# Reshaping a nanobody against a RimI-like acetylase

The target was a ribosomal protein S18 acetylase RimI-like enzyme from Acidobacteriaceae, and the binder was a nanobody, numbered here sequentially along its chain. All structures and outcomes below came from a model's predictions, not from experiments.

Target sequence: MAFTIRPGELGDAAGIALVHVQSWKSTYRGIVPDTYLAALEIESRAEMWKGQLLSGDSLIFVAEDESGVVGFAAAGSLRESVDDYDAELYAIYLLDTRQRQGAGRMLVHALAVGLRARGFKSFLVWVLEQNPSVSFYKSLGGVQVAQKSVEIGGVYLPEIACGWSSIDQLVL

Starting nanobody: QVQLVETGGGLVQPGGSLRLSCTASGFTFKNNFMTWYRQAPGKQRELVAVIDSKSGRTNYTDSVRGRFTISRDNTKNMVYLQMNSLKPEDTAVYYCNVVGSYSWGQGTQVTVSS

A model of the two together, with the target as the first chain:
């Protein structure tokens, strides 16, 4: 089934939040504490995404089919300095039923073109080392450029940054 | 669905100018990023220029920066590429597109030859 990639709009906040919460619960089961995952609330996520959409500071794209929003991605300036990088993928998620159909690559491509329009030249993503999506980022040409430890739900987990030194690697 | 029609190509001598036009339909034009790509014989299609939906900000591949200008008219659903100081290396089929679309138009041929 075909899907559309388009810029996120204010009315998408609830659909984005649903994808975000459901994908976290499925992706991070067994990695992030269950009590943290159980406490995630769609309503609070929708308010957060509404704020992001209103501000316009972040680039937000959605993947949409006949059922509505089935995926999204968000990016903007670095939240934490990493030498030689200027842009960060904040989030990319797809409902399980729409994974492995190319939408992830299309969302990253859309973000990369949008970031390039805004003058960004490089791109990275922080990802939990245990997250299977590390292989997705490497398949797009990302390489490990940094690492850190983050606390989620009272536990410390290793994160790595996968980076692209030129955003042009992602705009083709 | 998405439909893109490119016009304005032609044969021009080095140093000359052309203005390409793209008419777009099948999506909400004013909310989308618009692009120009080009494909020279035997090469992959490459991004040439991009224009942001809201800010009007633009960016270009290095080989055309300062010579090409992308612009848009949201009332007519059109995007343009003004191409100045043309060089033989600019010879290609030029395509517009909307970010996220797999649909491509026929393109318009630009040939820069003495």
């Amino acid at each position: 089934m075909a899907f559309t990639i388009r810029p996120g709009e204010l009315g998408d906040a609830a659909g984005i939040a649903l994808v975000h919460v459901q994908s976290w619960k499925s992706t991070y089961r067994g990695i992030v504490p269950d009590t943290y995952l159980a406490a995630l609330e769609i309503e609070s996520r929708a308010e957060m995404w509404k704020g992001q959409l209103l501000s316009g500071d972040s680039l937000i794209f959605v993947a949409e089919d006949e059922s509505g929003v089935v995926g999204f991605a968000a990016a903007g300036s670095l939240r934490e300095s990493v030498d030689d990088y200027d842009a960060e993928l904040y989030a990319i998620y797809l409902l399980d039923t729409r994974q492995r159909q190319g939408a992830g690559r299309m969302l990253v491509h859309a973000l990369a073109v949008g970031l390039r329009a805004r003058g960004f030249k490089s791109f990275l993503v922080w990802v939990l080392e245990q997250n299977p999506s590390v292989s997705f980022y490497k398949s797009l040409g990302g390489v490990q450029v940094a690492q850190k430890s983050v606390e989620i739900g009272g536990v410390y987990l290793p994160e790595i940054a996968c980076g692209w030194s030129s955003i042009d690697q992602l705009v083709l | 669905q998405v439909q893109l029609v490119e016009t304005g190509g032609g044969l021009v001598q080095p140093g000359g100018s052309l203005r390409l036009s793209c008419t777009a339909s099948g999506f909400t034009f004013k909310n989308n990023f618009m692009t120009w790509y080009r494909q020279a014989p035997g090469k992959q299609r490459e991004l040439v220029a991009v224009i942001d939906s809201k800010s009007g900000r633009t960016n270009y591949t290095d080989s055309v920066r300062g010579r090409f200008t992308i612009s848009r008219d949201n009332t007519k659903n059109m995007v343009y590429l003004q191409m100045n100081s043309l060089k033989p290396e600019d010879t290609a089929v030029y395509y517009c597109n909307v970010v996220g679309s797999y649909s491509w138009g026929q393109g318009t041929q630009v040939t820069v030859s003495s």

The site on the target included a helical stretch running from M106 to R118, the strand residues I5, P7, L59 and F61, and several others, among them E9, G56, V171 and L172.

The starting nanobody had no reliable predicted position on the target. Each mutant was made from the best design so far, called the working design, and compared with it.

## N31->R + D52->N

The first mutant changed N31 in CDR1 and D52 in CDR2, neither of which had contacts that could be trusted. Computed binding went down. The mutant also lacked a reliable pose, so contacts could not explain the loss, and the starting sequence remained the working design.

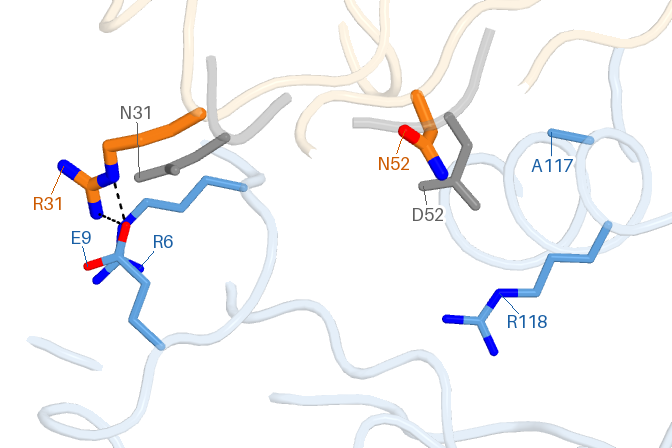
N31->R + D52->N beside target R6, E9, A117 and R118, with old side chains gray, new ones orange and target residues blue. Only one of the repeated predictions is pictured each time, with dashes for its possible hydrogen bonds; the discussion ignores those that don't recur across predictions.

## T58->Y

This change replaced a small, branched CDR2 residue, whose contacts were likewise unknown, with an aromatic one. Computed binding went up, and the mutant became the working design. The nanobody now had a credible pose, in which Y58 only grazed target A117. So light a contact hardly explained the gain; replacing threonine may instead have helped the local backbone settle.

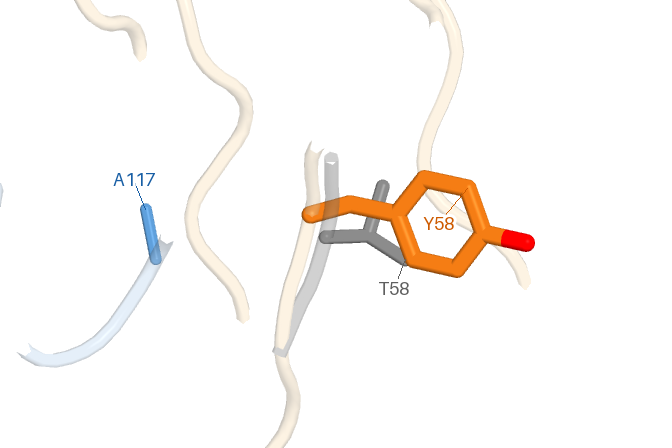
T58->Y with target A117.

## F33->Y

In CDR1, F33 lay against target L59, F61, G114 and A117, and the change added a hydroxyl to its ring. Computed binding fell. The model could no longer place the nanobody with confidence. The patch was largely nonpolar, so the hydroxyl may have been crowded or buried without a hydrogen-bond partner.

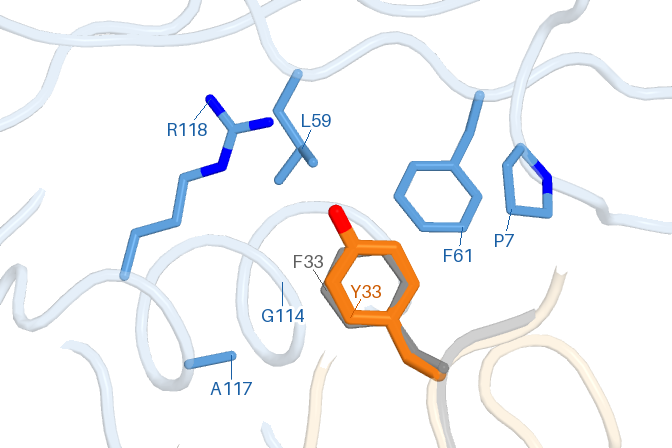
F33->Y among target P7, L59, F61, G114, A117 and R118.

## N32->Y

The neighboring N32 rested on target P7 and was exchanged for a much larger residue. The result was a steep drop in computed binding, and no dependable pose remained. Aromatic rings often stack well on proline, but here there was probably too little room for one.

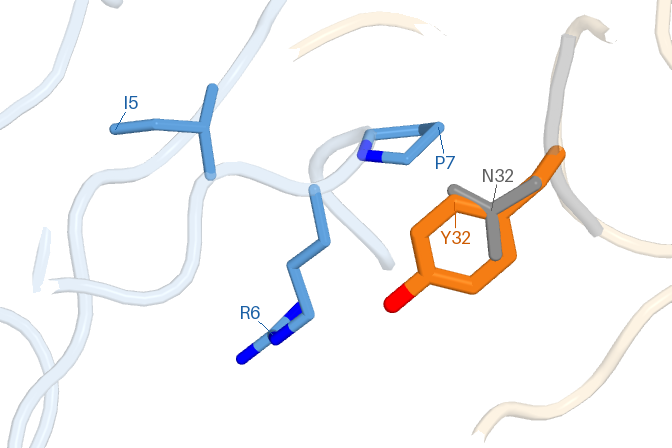
N32->Y near target I5, R6 and P7.

## F33->K

Lysine took the place of the ring that contacted target L59, F61, G114 and A117. Computed binding went down sharply, and the pose became uncertain. Burying a charge means stripping away its water, and this greasy patch probably offered nothing in return.

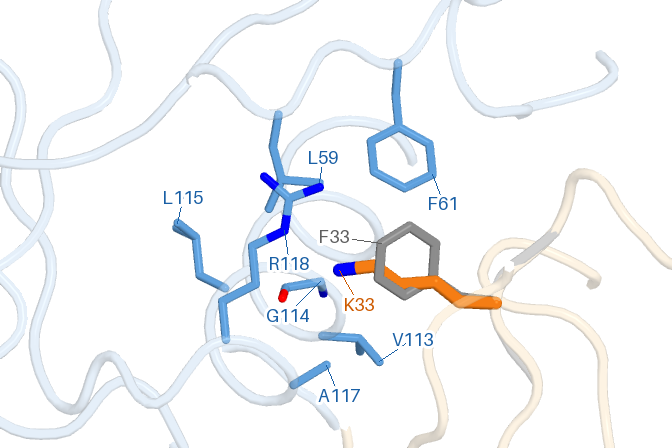
F33->K laid onto the working design's pose, with target L59, F61, V113, G114, L115, A117 and R118.

## Y58->W

Y58, which only brushed target A117, was given a larger ring system. Computed binding stayed about level, so tyrosine was kept. W58 made the same faint contact, suggesting that the added surface found nothing to cover.

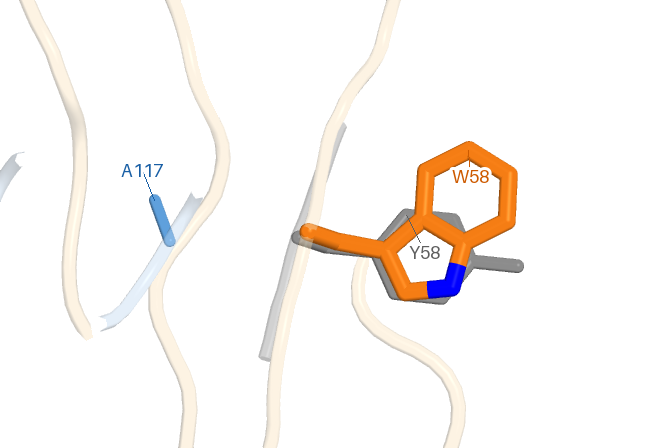
Y58->W with target A117.

## T35->L + G100->A

Two lightly engaged residues were enlarged together: T35 in CDR1, at the edge of target V113, and G100 in CDR3, just reaching target I5 and M106. Computed binding declined, and the mutant had no trustworthy pose. Either position may have lacked room, or the loop may have needed glycine's flexibility, but the two changes could not be separated.

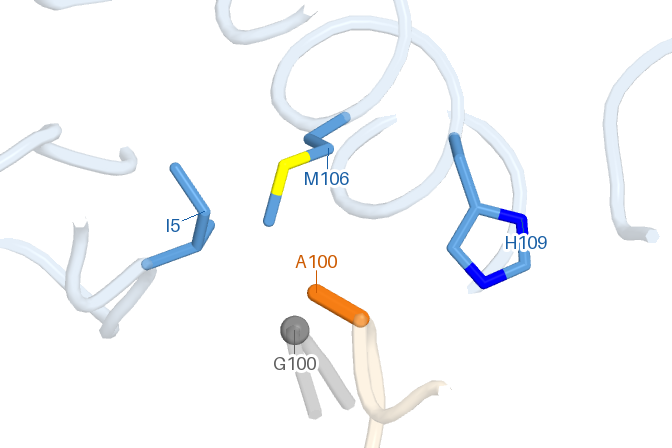
The G100->A change with target I5, M106 and H109.

## Y58->K + G100->W

This mutant put a charge at position 58, which had skimmed target A117, and the largest side chain at position 100, which had skimmed target I5 and M106. A large fall in computed binding followed, with no convincing placement. Tryptophan in a space occupied by glycine was a plausible cause, although the lysine could also have contributed.

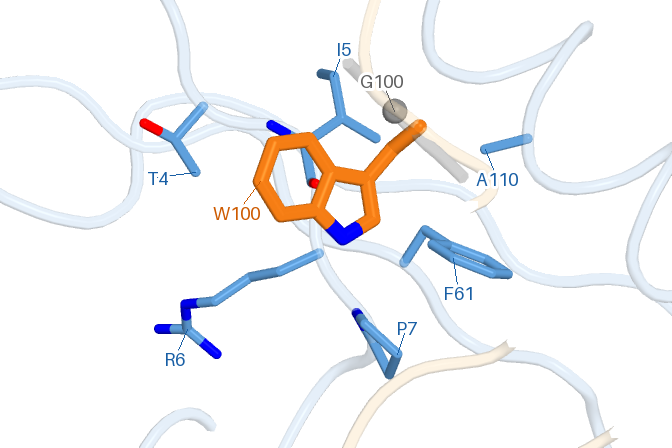
The G100->W change laid onto the working design's pose, with target T4, I5, R6, P7, F61 and A110.

## N31->L

N31 formed a hydrogen bond with target E9, which a leucine side chain cannot do. Computed binding went down. With the pose now in doubt, it was unclear whether the lost bond mattered or leucine's shape simply fitted poorly.

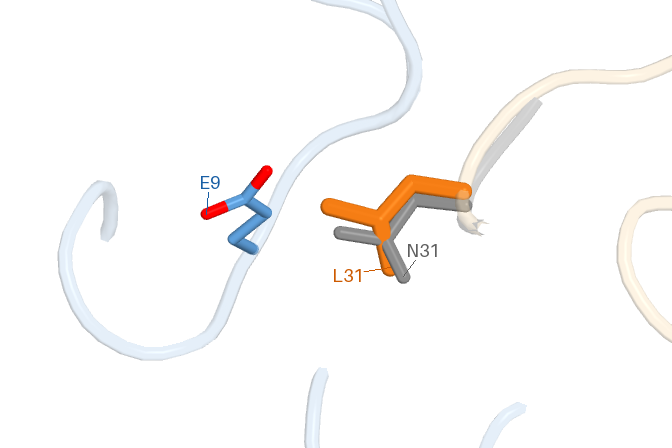
N31->L with target E9.

## Y58->N

Here the tyrosine grazing target A117 gave way to a small polar residue. There was no appreciable shift in computed binding, and Y58 stayed. N58 touched A117 just as lightly. Since tyrosine, tryptophan and asparagine performed alike, the earlier gain probably owed more to removing threonine than to adding a ring.

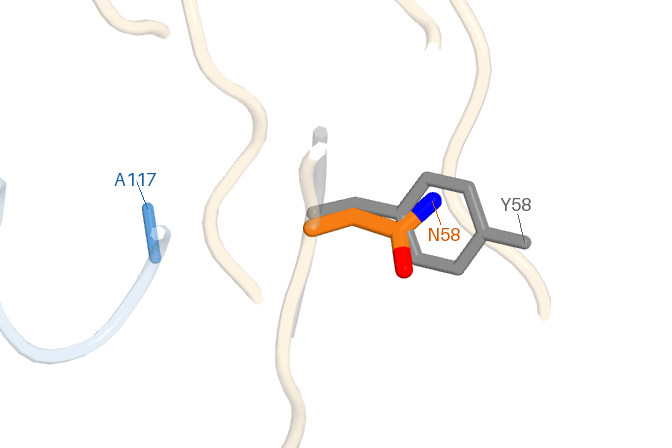
Y58->N with target A117.

## N32->V + F33->E

Both changes fell in CDR1, where N32 sat on target P7 and F33 covered target L59, F61, G114 and A117. Computed binding plunged, and the model found no secure pose. A carboxylate on that nonpolar patch was the likely problem, in keeping with the lysine result, though valine's share was unknown.

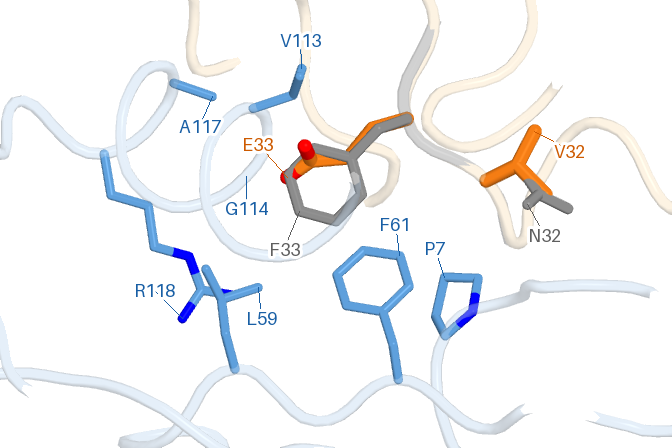
N32->V + F33->E laid onto the working design's pose, with target P7, L59, F61, V113, G114, A117 and R118.

## N31->V

The asparagine hydrogen-bonded to target E9 was replaced by a compact hydrophobic residue. Computed binding held roughly steady, and the working design kept N31. V31 made only glancing contact with target P7 and E9. The hydrogen bond therefore appeared dispensable, and leucine's trouble was more likely its length or shape.

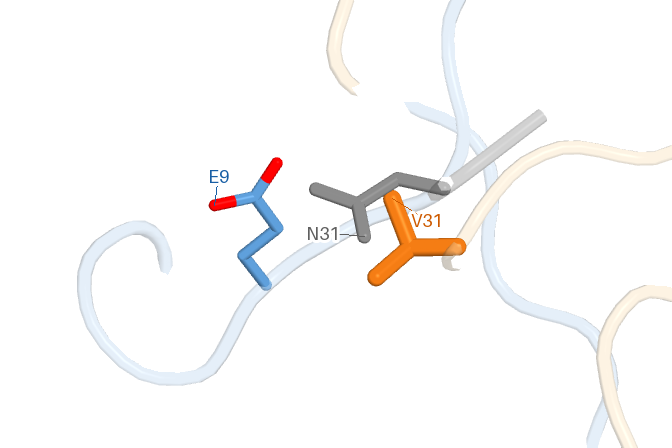
N31->V with target E9.

## F33->I + Y102->W

F33, on target L59, F61, G114 and A117, became aliphatic, while Y102 in CDR3, on target M106, received a larger ring. Computed binding rose, and both changes entered the working design.

I33 packed against target F61 alone, whereas W102 kept M106 and also reached target H109. Isoleucine may have preserved the nonpolar character needed at position 33 while tryptophan covered more of the helix. Neither was tested alone, so the gain belonged to the pair.

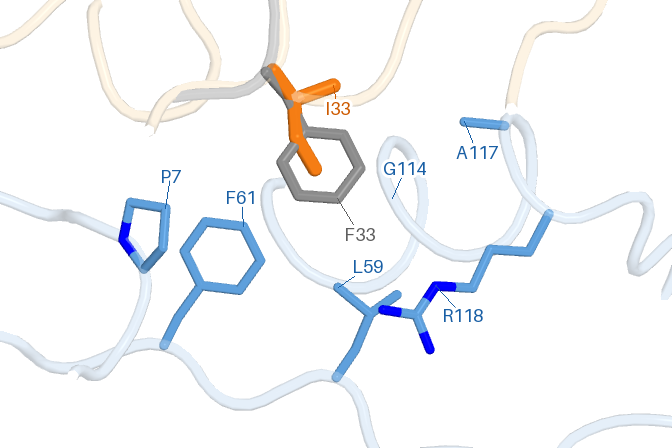
The F33->I change among target P7, L59, F61, G114, A117 and R118.

## N59->R + G100->Y

N59 in CDR2 packed against target R116 and hydrogen-bonded to both its side chain and its backbone; G100 lightly touched target I5 and M106. With both replaced, computed binding went down.

The nanobody adopted a different pose, with its R59 against target L54 and its Y100 against target R79. An arginine facing R116, or a ring in place of glycine, could each have disfavored the original arrangement.

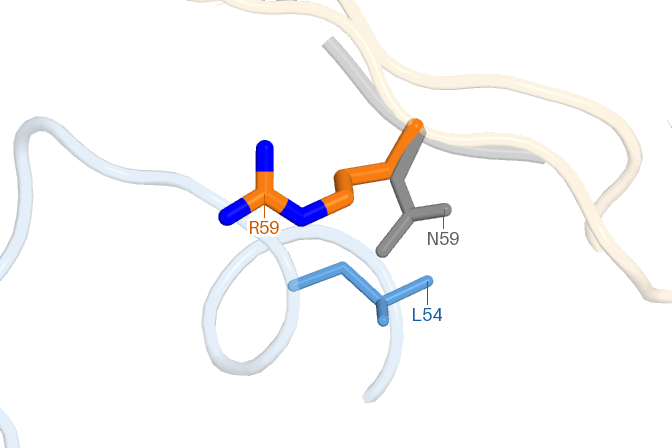
N59->R with target L54, the working design being laid onto the mutant's pose.

## N31->D

In the current working design, N31 only skirted target P7 and E9. Aspartate kept nearly the same shape but added a negative charge. Computed binding dropped a long way. D31 sat close to the likewise negative E9, so repulsion was the likely reason: giving up a hydrogen bond here had been tolerable, but adding a like charge was not.

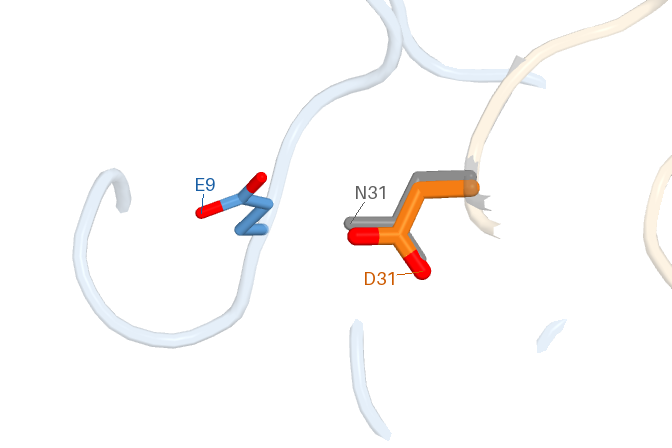
N31->D with target E9.

## N31->D + R57->Q

The same change at N31, next to target P7 and E9, was combined with one at R57 in CDR2, which lay against target R118 and brought two positive charges together. Computed binding fell, though less than with N31->D alone.

D31 again faced E9, while Q57 kept the contact with R118 without the charge. The milder loss suggested that neutralizing position 57 had helped, but the pair was not carried forward.

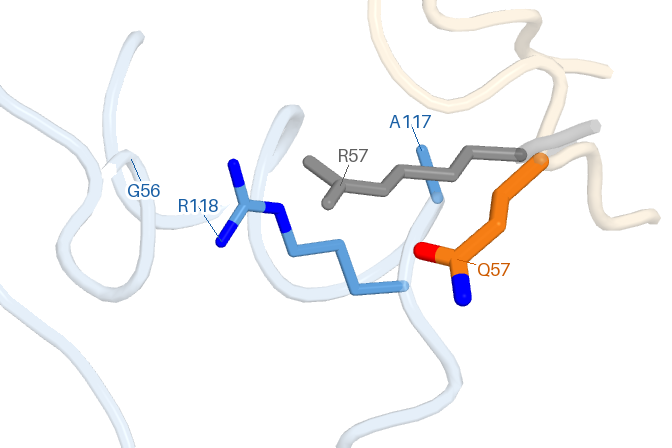
The R57->Q change with target G56, A117 and R118.

## R57->F

This time the arginine pressed against target R118 was changed on its own, to phenylalanine. Computed binding went up by a wide margin, and the mutant became the working design.

F57 still packed on R118. The change probably relieved repulsion, as glutamine seemed to, and supplied an aromatic face, which generally suits arginine's flat, charged end. Nearby, binder K54 gained a hydrogen bond to the backbone of target G56, although it also brought its own positive charge close to R118.

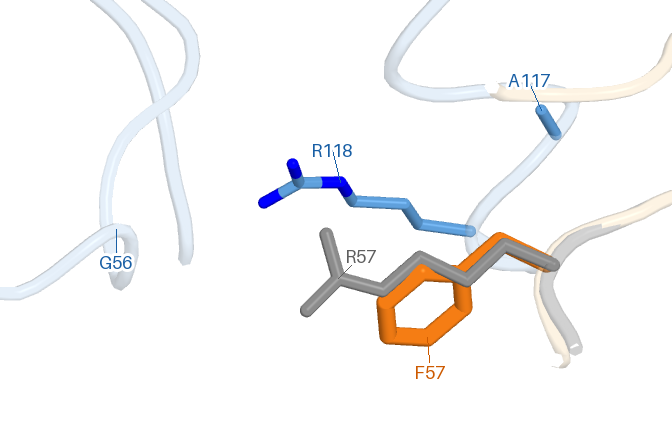
R57->F with target G56, A117 and R118.

## The resulting design

The best design overall carried F33->I + R57->F + T58->Y + Y102->W. Its computed binding was far above that of the start, and its interface was predicted with confidence.

Final nanobody: QVQLVETGGGLVQPGGSLRLSCTASGFTFKNNIMTWYRQAPGKQRELVAVIDSKSGFYNYTDSVRGRFTISRDNTKNMVYLQMNSLKPEDTAVYYCNVVGSWSWGQGTQVTVSS

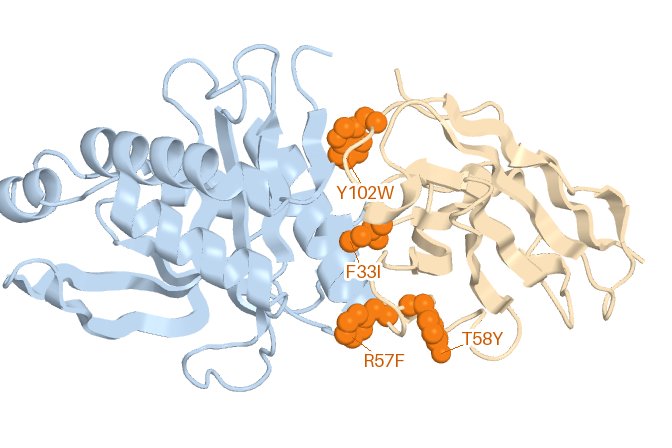
The whole final complex, with the target pale blue, the binder pale orange and side chains that differ from the start as orange spheres.

## What the predictions favored at this site

The predictions favored nonpolar side chains over the site's hydrophobic center. Binder I33 met target F61, binder V99 met target F61, A110 and V113, and binder V50 met target V113, R116 and A117. Binder W102 covered target M106, H109 and L172. From the framework, L47 packed on target V171, while Y37 hydrogen-bonded to target H109 and the V171 backbone. Of these binder positions, only 33 and 102 were varied.

CDR2 held the end of the target helix. Target R118 formed a salt bridge with binder D52 and was best matched by a neutral, aromatic residue at binder position 57. Target R116 took hydrogen bonds from binder N59 and the backbone of binder Y60. Binder Y58 made a backbone-to-backbone hydrogen bond with target A117, consistent with that position accepting quite different side chains. Binder K54 and R65 remained near target R118 and R116, respectively, as untested like-charge pairs.

At the rim, the predictions favored a compact, neutral residue at binder position 31, asparagine or valine, beside target E9, and asparagine over tyrosine at position 32, against target P7. They also leaned toward keeping G100, although it was only ever changed alongside another residue. What they disfavored most clearly was a polar or charged group at position 33, bulk at position 32, an acid facing target E9, and an arginine at position 57 facing target R118.